# Substitutions in a minibinder against a chalcone isomerase domain-containing protein

The target was a chalcone isomerase domain-containing protein from Betaproteobacteria.

Target sequence: MKRLLMAAVLFAASAFAHAVPDVLRQSGAEWTRWGSGEMSWFGFTLYRATLWVAAARPGVDLPANVPTALQLDYRRDIARDRLVQASLDEMRRLGASDTQLQRWEGDLRRVFPDVKDGESIVGVHYPGRGASFFHRGRPNGEIADADFARLFFAIWLDPRSSQPGLRAALLERPAL

Starting minibinder sequence: MTLRELLNGEPEARREFLKFVYVNFPTEEDVDEALRYLYRLFRADGVSAEEARRAVRRLRRAIREFQAARAAQ

All structures and binding effects described here were computed rather than measured.

## 1. p.Phe25Val

The substitution p.Phe25Val was predicted to weaken binding relative to the starting design, which served as the first reference. Phe25, in the loop after binder helix 2, lay against target Phe44 and Arg76. The variant could not be placed reliably, perhaps because valine was too short to fill that space.

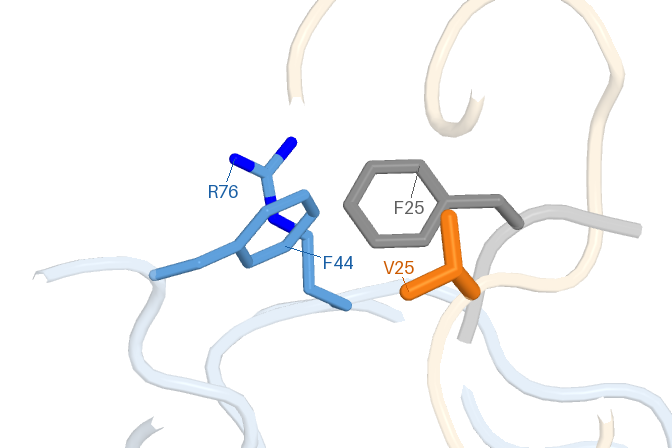
Binder p.Phe25Val, with the old side chain in gray, the new one in orange, and target Phe44 and Arg76 in blue. These views use one predicted model apiece and draw its polar contacts as dashes; the text goes by what most predictions agree on, which may be fewer bonds.

## 2. p.Leu6Val

Predicted affinity held steady with p.Leu6Val in helix 1, and the reference was kept. Neither side chain made a consistent target contact, which probably explained the tolerance, although contacts shifted elsewhere around target Trp41 and Phe42.

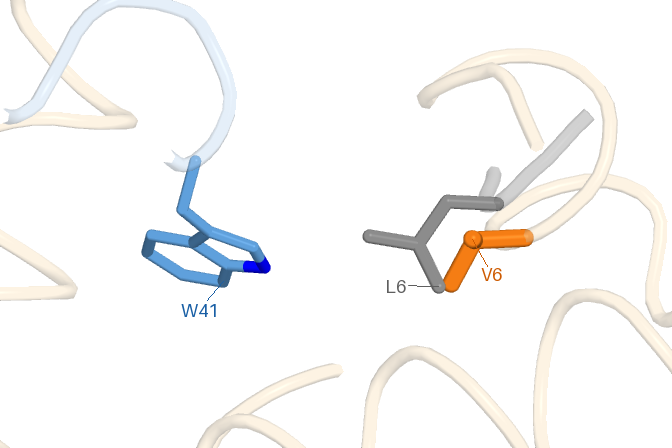
Binder p.Leu6Val, shown with target Trp41.

## 3. p.Thr2Glu and p.Tyr37Arg

Together, p.Thr2Glu and p.Tyr37Arg were computed to be about neutral and were not adopted. Near the binder's N-terminus, Thr2 had only grazed target Phe42, and Glu2 found no lasting partner. In helix 3, Arg37 reproduced tyrosine's hydrogen bond to the target Phe42 backbone and its packing against Phe42 and Phe44, suggesting that a ring was dispensable there.

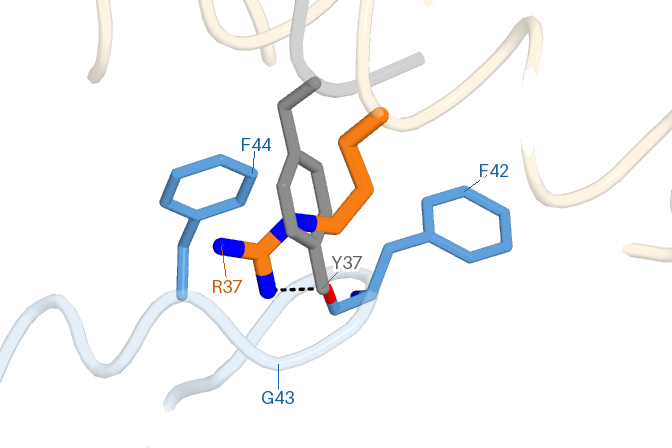
Binder p.Tyr37Arg with target Phe42, Gly43 and Phe44.

## 4. p.Tyr22Asp and p.Pro26Gly

The variant carrying p.Tyr22Asp and p.Pro26Gly was a poorer predicted binder. Tyr22 in helix 2 had rested against target Arg82 and formed a backbone hydrogen bond with it, while loop residue Pro26 only brushed it. Losing tyrosine's broad surface may have mattered, but no dependable model of the new complex emerged.

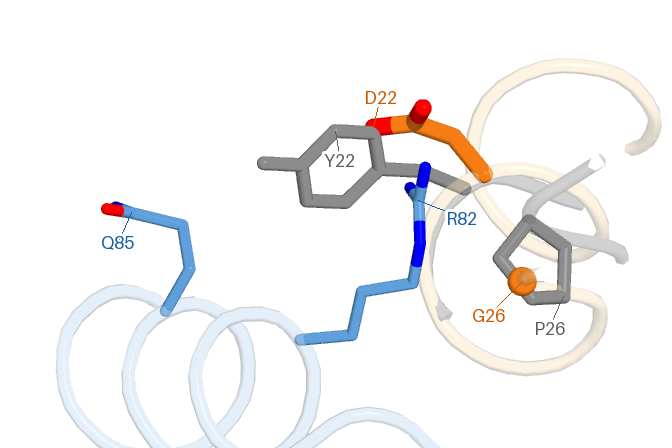
Binder p.Tyr22Asp and p.Pro26Gly with target Arg82 and Gln85.

## 5. p.Phe17Tyr and p.Phe20Leu

Combining p.Phe17Tyr and p.Phe20Leu in helix 2 was expected to reduce affinity. Both phenylalanines had contacted target Trp41, and Phe20 also reached target Leu46. The variant's placement was uncertain, and either the added hydroxyl or the smaller leucine could have disturbed this nonpolar patch.

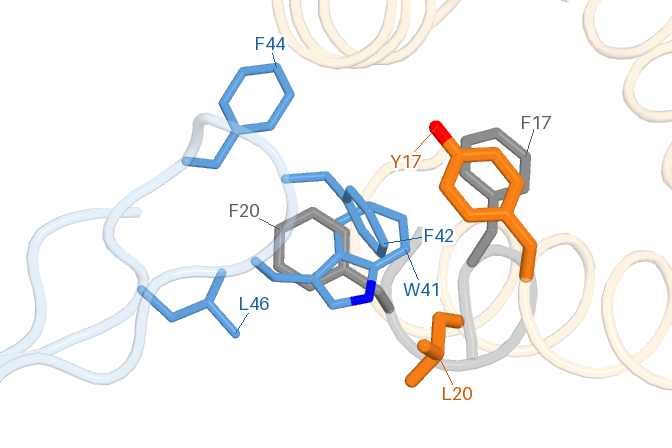
Binder p.Phe17Tyr and p.Phe20Leu with target Trp41, Phe42, Phe44 and Leu46.

## 6. p.Tyr22Asp and p.Tyr37Leu

With p.Tyr22Asp and p.Tyr37Leu, predicted affinity fell, and the binding geometry was unresolved. Leucine's side chain could not offer the hydrogen bond that Tyr37 had made to the target Phe42 backbone. However, the ring beside target Arg82 was also removed, so neither substitution could be blamed alone.

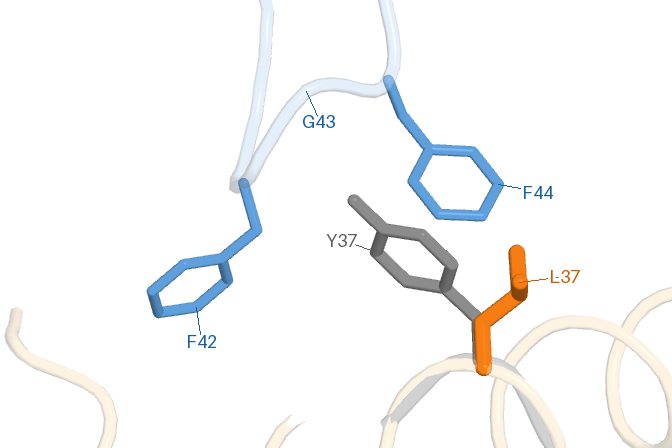
Binder p.Tyr37Leu, overlaid on the earlier design's pose, with target Phe42, Gly43 and Phe44.

## 7. p.Phe20Lys and p.Glu33Gly

The pair p.Phe20Lys and p.Glu33Gly was computed to be unfavorable and gave no trustworthy bound structure. Lysine put a charge where Phe20 had met hydrophobic target Trp41 and Leu46. Glycine removed the carboxylate paired with target Arg76 and may have loosened helix 3. Either change could have contributed.

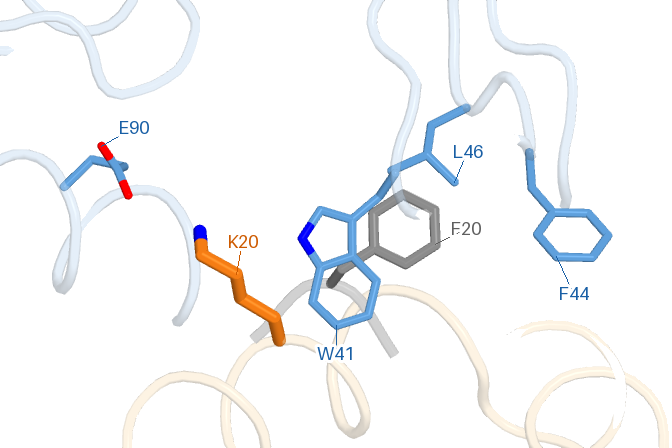
Binder p.Phe20Lys with target Trp41, Phe44, Leu46 and Glu90.

## 8. p.Pro26Gly and p.Tyr37Gln

Introducing p.Pro26Gly with p.Tyr37Gln was predicted to strengthen binding, and this variant became the reference. Gly26, like proline, hardly touched target Arg82. Gln37 kept the hydrogen bond to the target Phe42 backbone and the contact with Phe44, but no longer packed against Phe42. Elsewhere, binder Leu6 and Val21 engaged target Phe42 and Trp41, respectively. A freer loop or a slimmer residue 37 may have let the binder settle differently.

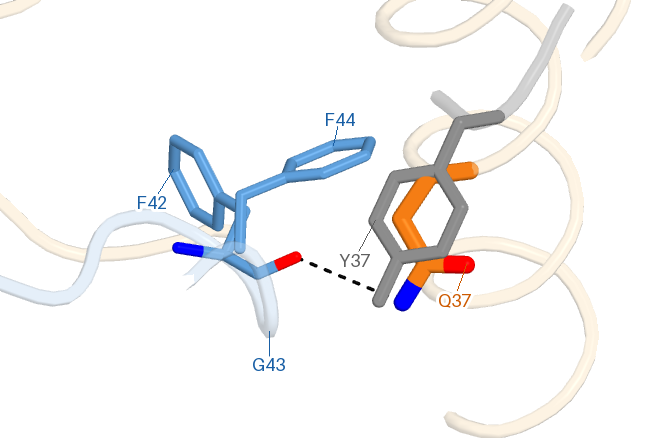
Binder p.Tyr37Gln with target Phe42, Gly43 and Phe44.

## 9. p.Ala34Leu

Predicted affinity rose sharply with p.Ala34Leu, which was carried into the reference. Alanine in helix 3 had scarcely reached target Phe44, whereas leucine nestled against both Trp41 and Phe44. The larger nonpolar side chain probably filled spare room beside these aromatic rings.

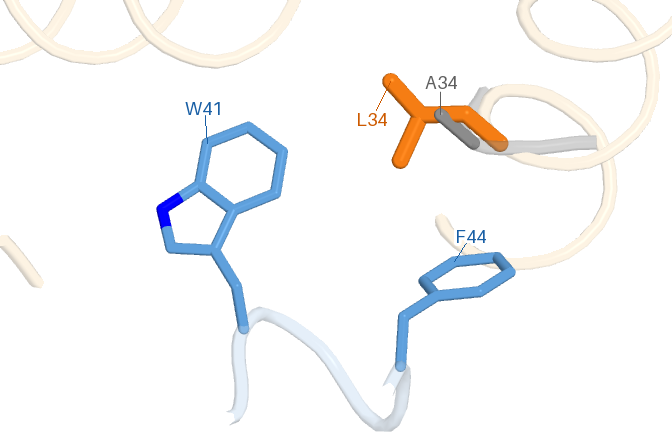
Binder p.Ala34Leu with target Trp41 and Phe44.

## 10. p.Phe17Leu and p.Tyr22Asp

The combination of p.Phe17Leu and p.Tyr22Asp gave a far poorer predicted binder, with no reliable orientation on the target. In the reference, Phe17 lay against target Trp41 and Phe42, and Tyr22 against target Arg82. Every variant containing Asp22 fared worse, which cast suspicion on it, but it was never tested alone.

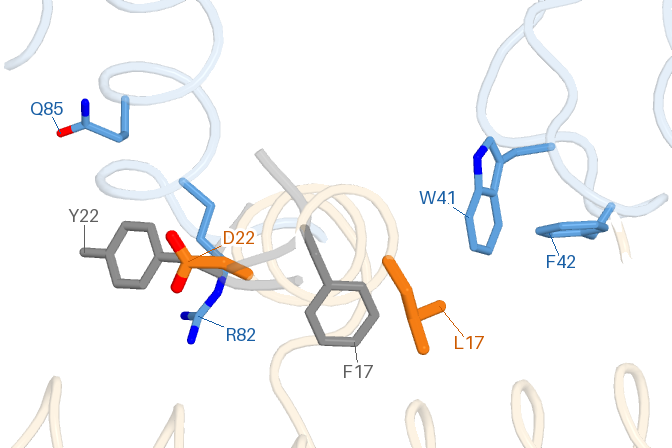
Binder p.Phe17Leu and p.Tyr22Asp with target Trp41, Phe42, Arg82 and Gln85.

## 11. p.Phe20Ile and p.Leu38Phe

Jointly, p.Phe20Ile and p.Leu38Phe were expected to enhance affinity, and both entered the reference. Ile20 retained contact with target Trp41 but gave up Met39 and Leu46. In helix 3, Phe38 spanned target Trp41 and Phe42, where leucine had met only Phe42. Binder Val23 also shifted from target Ala86 to Ile78. The new aromatic packing may have outweighed the losses, though the two effects were not separated.

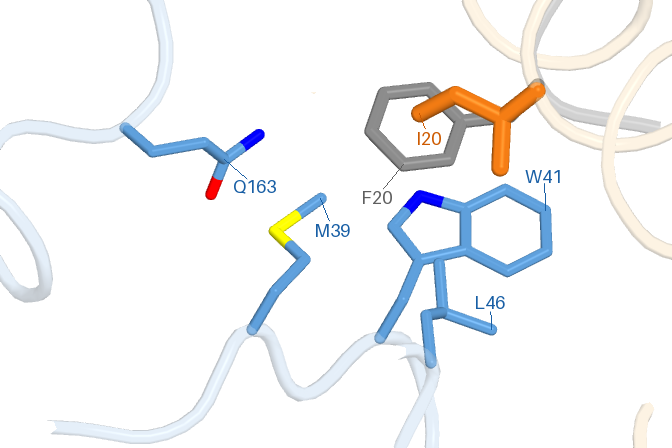
Binder p.Phe20Ile with target Met39, Trp41, Leu46 and Gln163.

## 12. p.Gly26Glu and p.Asp30Glu

Adding p.Gly26Glu and p.Asp30Glu left predicted affinity essentially unchanged, so the reference stood. Glu26 leaned on target Arg82 more than glycine had, and Glu30 in helix 3 preserved the salt bridge to target Arg76. The extra loop contact brought no evident benefit.

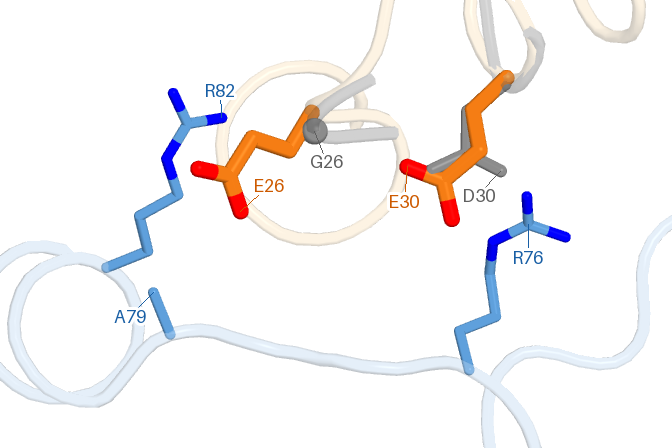
Binder p.Gly26Glu and p.Asp30Glu with target Arg76, Ala79 and Arg82.

## 13. p.Phe38Glu

On its own, p.Phe38Glu was predicted to weaken binding greatly. Glutamate lost the ring's contact with target Trp41 and only skimmed Phe42, while binder Leu34 parted from Trp41, and binder Met1 and Leu41 from Phe42. A carboxylate, being costly to strip of water, probably suited this aromatic surface poorly.

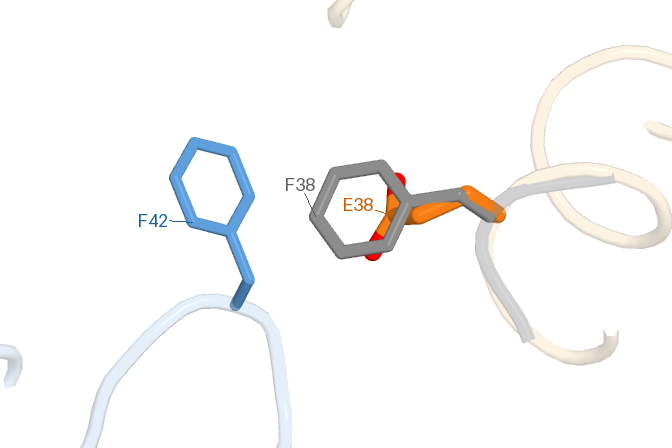
Binder p.Phe38Glu with target Phe42, the old binder overlaid on the new pose.

## 14. p.Glu33Asp

The substitution p.Glu33Asp was computed to be roughly neutral and was not retained. The shorter aspartate lost the salt bridge to target Arg76 and most of the contact with target Phe44. That bridge therefore seemed dispensable, possibly because binder Asp30 paired with the same arginine.

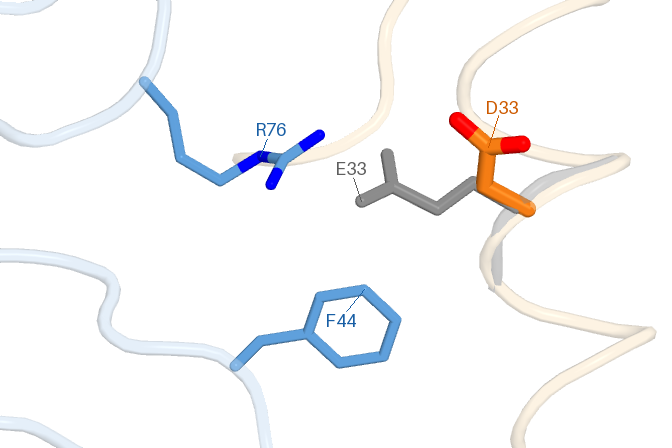
Binder p.Glu33Asp with target Phe44 and Arg76.

## 15. p.Asp30Glu

Tested alone, p.Asp30Glu made little difference to predicted affinity, and the reference remained. Both acids formed the salt bridge with target Arg76, whose long, flexible side chain presumably accommodated either length.

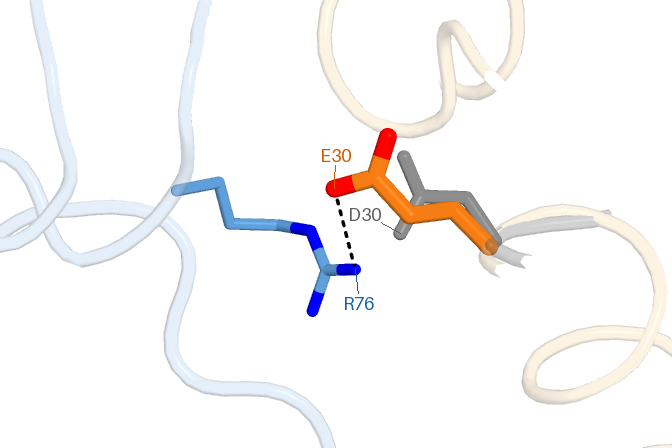
Binder p.Asp30Glu with target Arg76.

## 16. p.Glu33Leu and p.Phe38Met

The variant with p.Glu33Leu and p.Phe38Met was a comparable predicted binder and did not replace the reference. Leu33 stayed against target Phe44 without the salt bridge to Arg76, and Met38 held target Phe42 but not Trp41. New contacts from binder Met1, Leu6 and Phe17 to the target's Trp41 and Phe42 patch may have compensated.

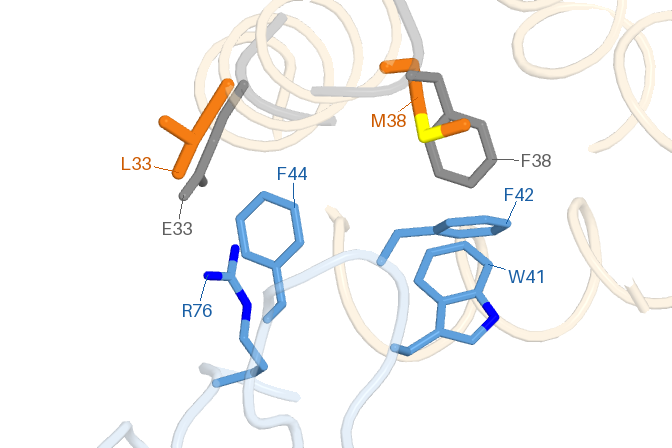
Binder p.Glu33Leu and p.Phe38Met with target Trp41, Phe42, Phe44 and Arg76.

## 17. p.Lys19Leu and p.Gln37Phe

Predicted affinity fell steeply with p.Lys19Leu and p.Gln37Phe. Lys19 in helix 2 had made marginal contact with target Asp89, whereas leucine met target Ala86. Phe37 lay against target Phe42 and Phe44 but lacked glutamine's hydrogen bond, and binder Leu3, Phe38 and Leu41 lost contacts. Leaving the target backbone without its partner was a plausible cause, although position 19 could also have contributed.

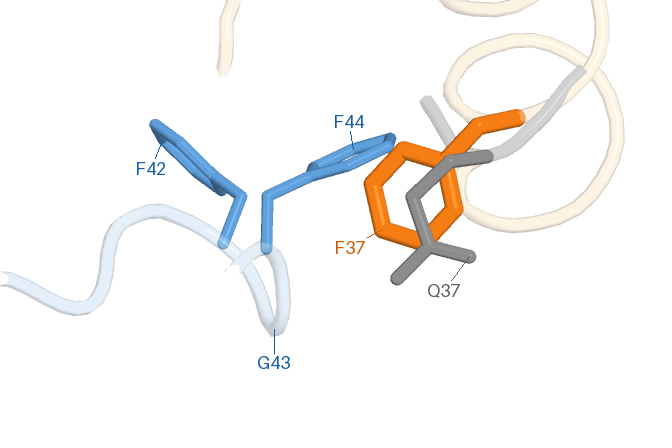
Binder p.Gln37Phe with target Phe42, Gly43 and Phe44.

## 18. p.Lys19Tyr and p.Phe38Ala

Pairing p.Lys19Tyr with p.Phe38Ala was computed to be strongly unfavorable. Tyr19 gained packing against target Ala86 and Asp89 and a hydrogen bond to the latter. Ala38 still touched target Phe42 but no longer reached Trp41. Lost hydrophobic bulk at position 38 may have dominated, though a cost of replacing Lys19 could not be excluded.

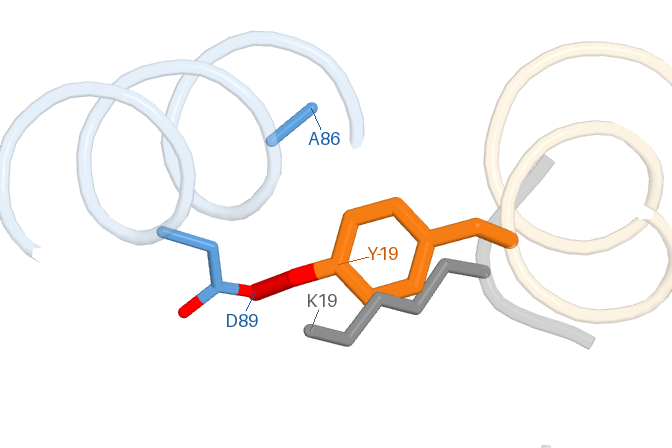
Binder p.Lys19Tyr with target Ala86 and Asp89.

## Final design and target preferences

The best design was variant 11, a far better predicted binder than the start, with a confidently modelled interface. It carried p.Phe20Ile, p.Pro26Gly, p.Ala34Leu, p.Tyr37Gln and p.Leu38Phe.

Final sequence: MTLRELLNGEPEARREFLKIVYVNFGTEEDVDELLRQFYRLFRADGVSAEEARRAVRRLRRAIREFQAARAAQ

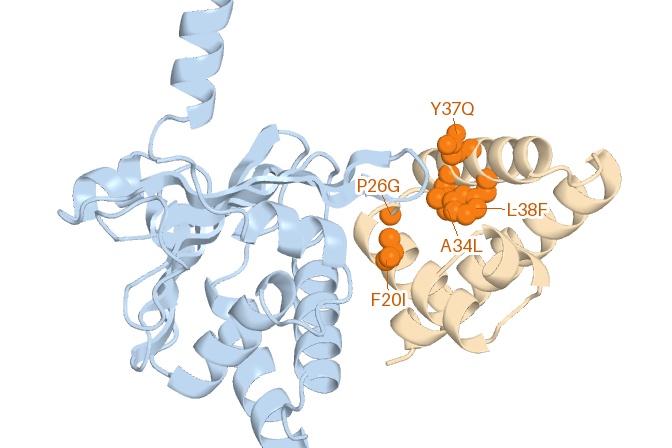
The final complex, with the target in pale blue, the binder in pale orange, and side chains that differ from the start as orange spheres.

The predictions chiefly favored hydrophobic coverage of target Trp41, Phe42 and Phe44. On the binder, this meant phenylalanine over valine at 25, leucine over alanine at 34, and a sizeable nonpolar residue such as phenylalanine or methionine at 38, supported by Phe17, Ile20 and Val21. At 37, they favored a side chain able to hydrogen-bond to the target Phe42 backbone, with glutamine in the best design.

Around that patch, the favored binder kept Tyr22 against target Arg82, an acid of either length at 30 facing target Arg76, and the unvaried Asn24 and Arg70 beside target Arg76 and Asp89, respectively. The salt bridge from binder position 33 appeared optional. The clearest changes to avoid were an acid at 38 and a small residue at 25. Binder Asp22, Lys20, Ala38, a nonpolar residue at 37 and replacements of Lys19 were also disfavored, though only on the evidence of paired substitutions.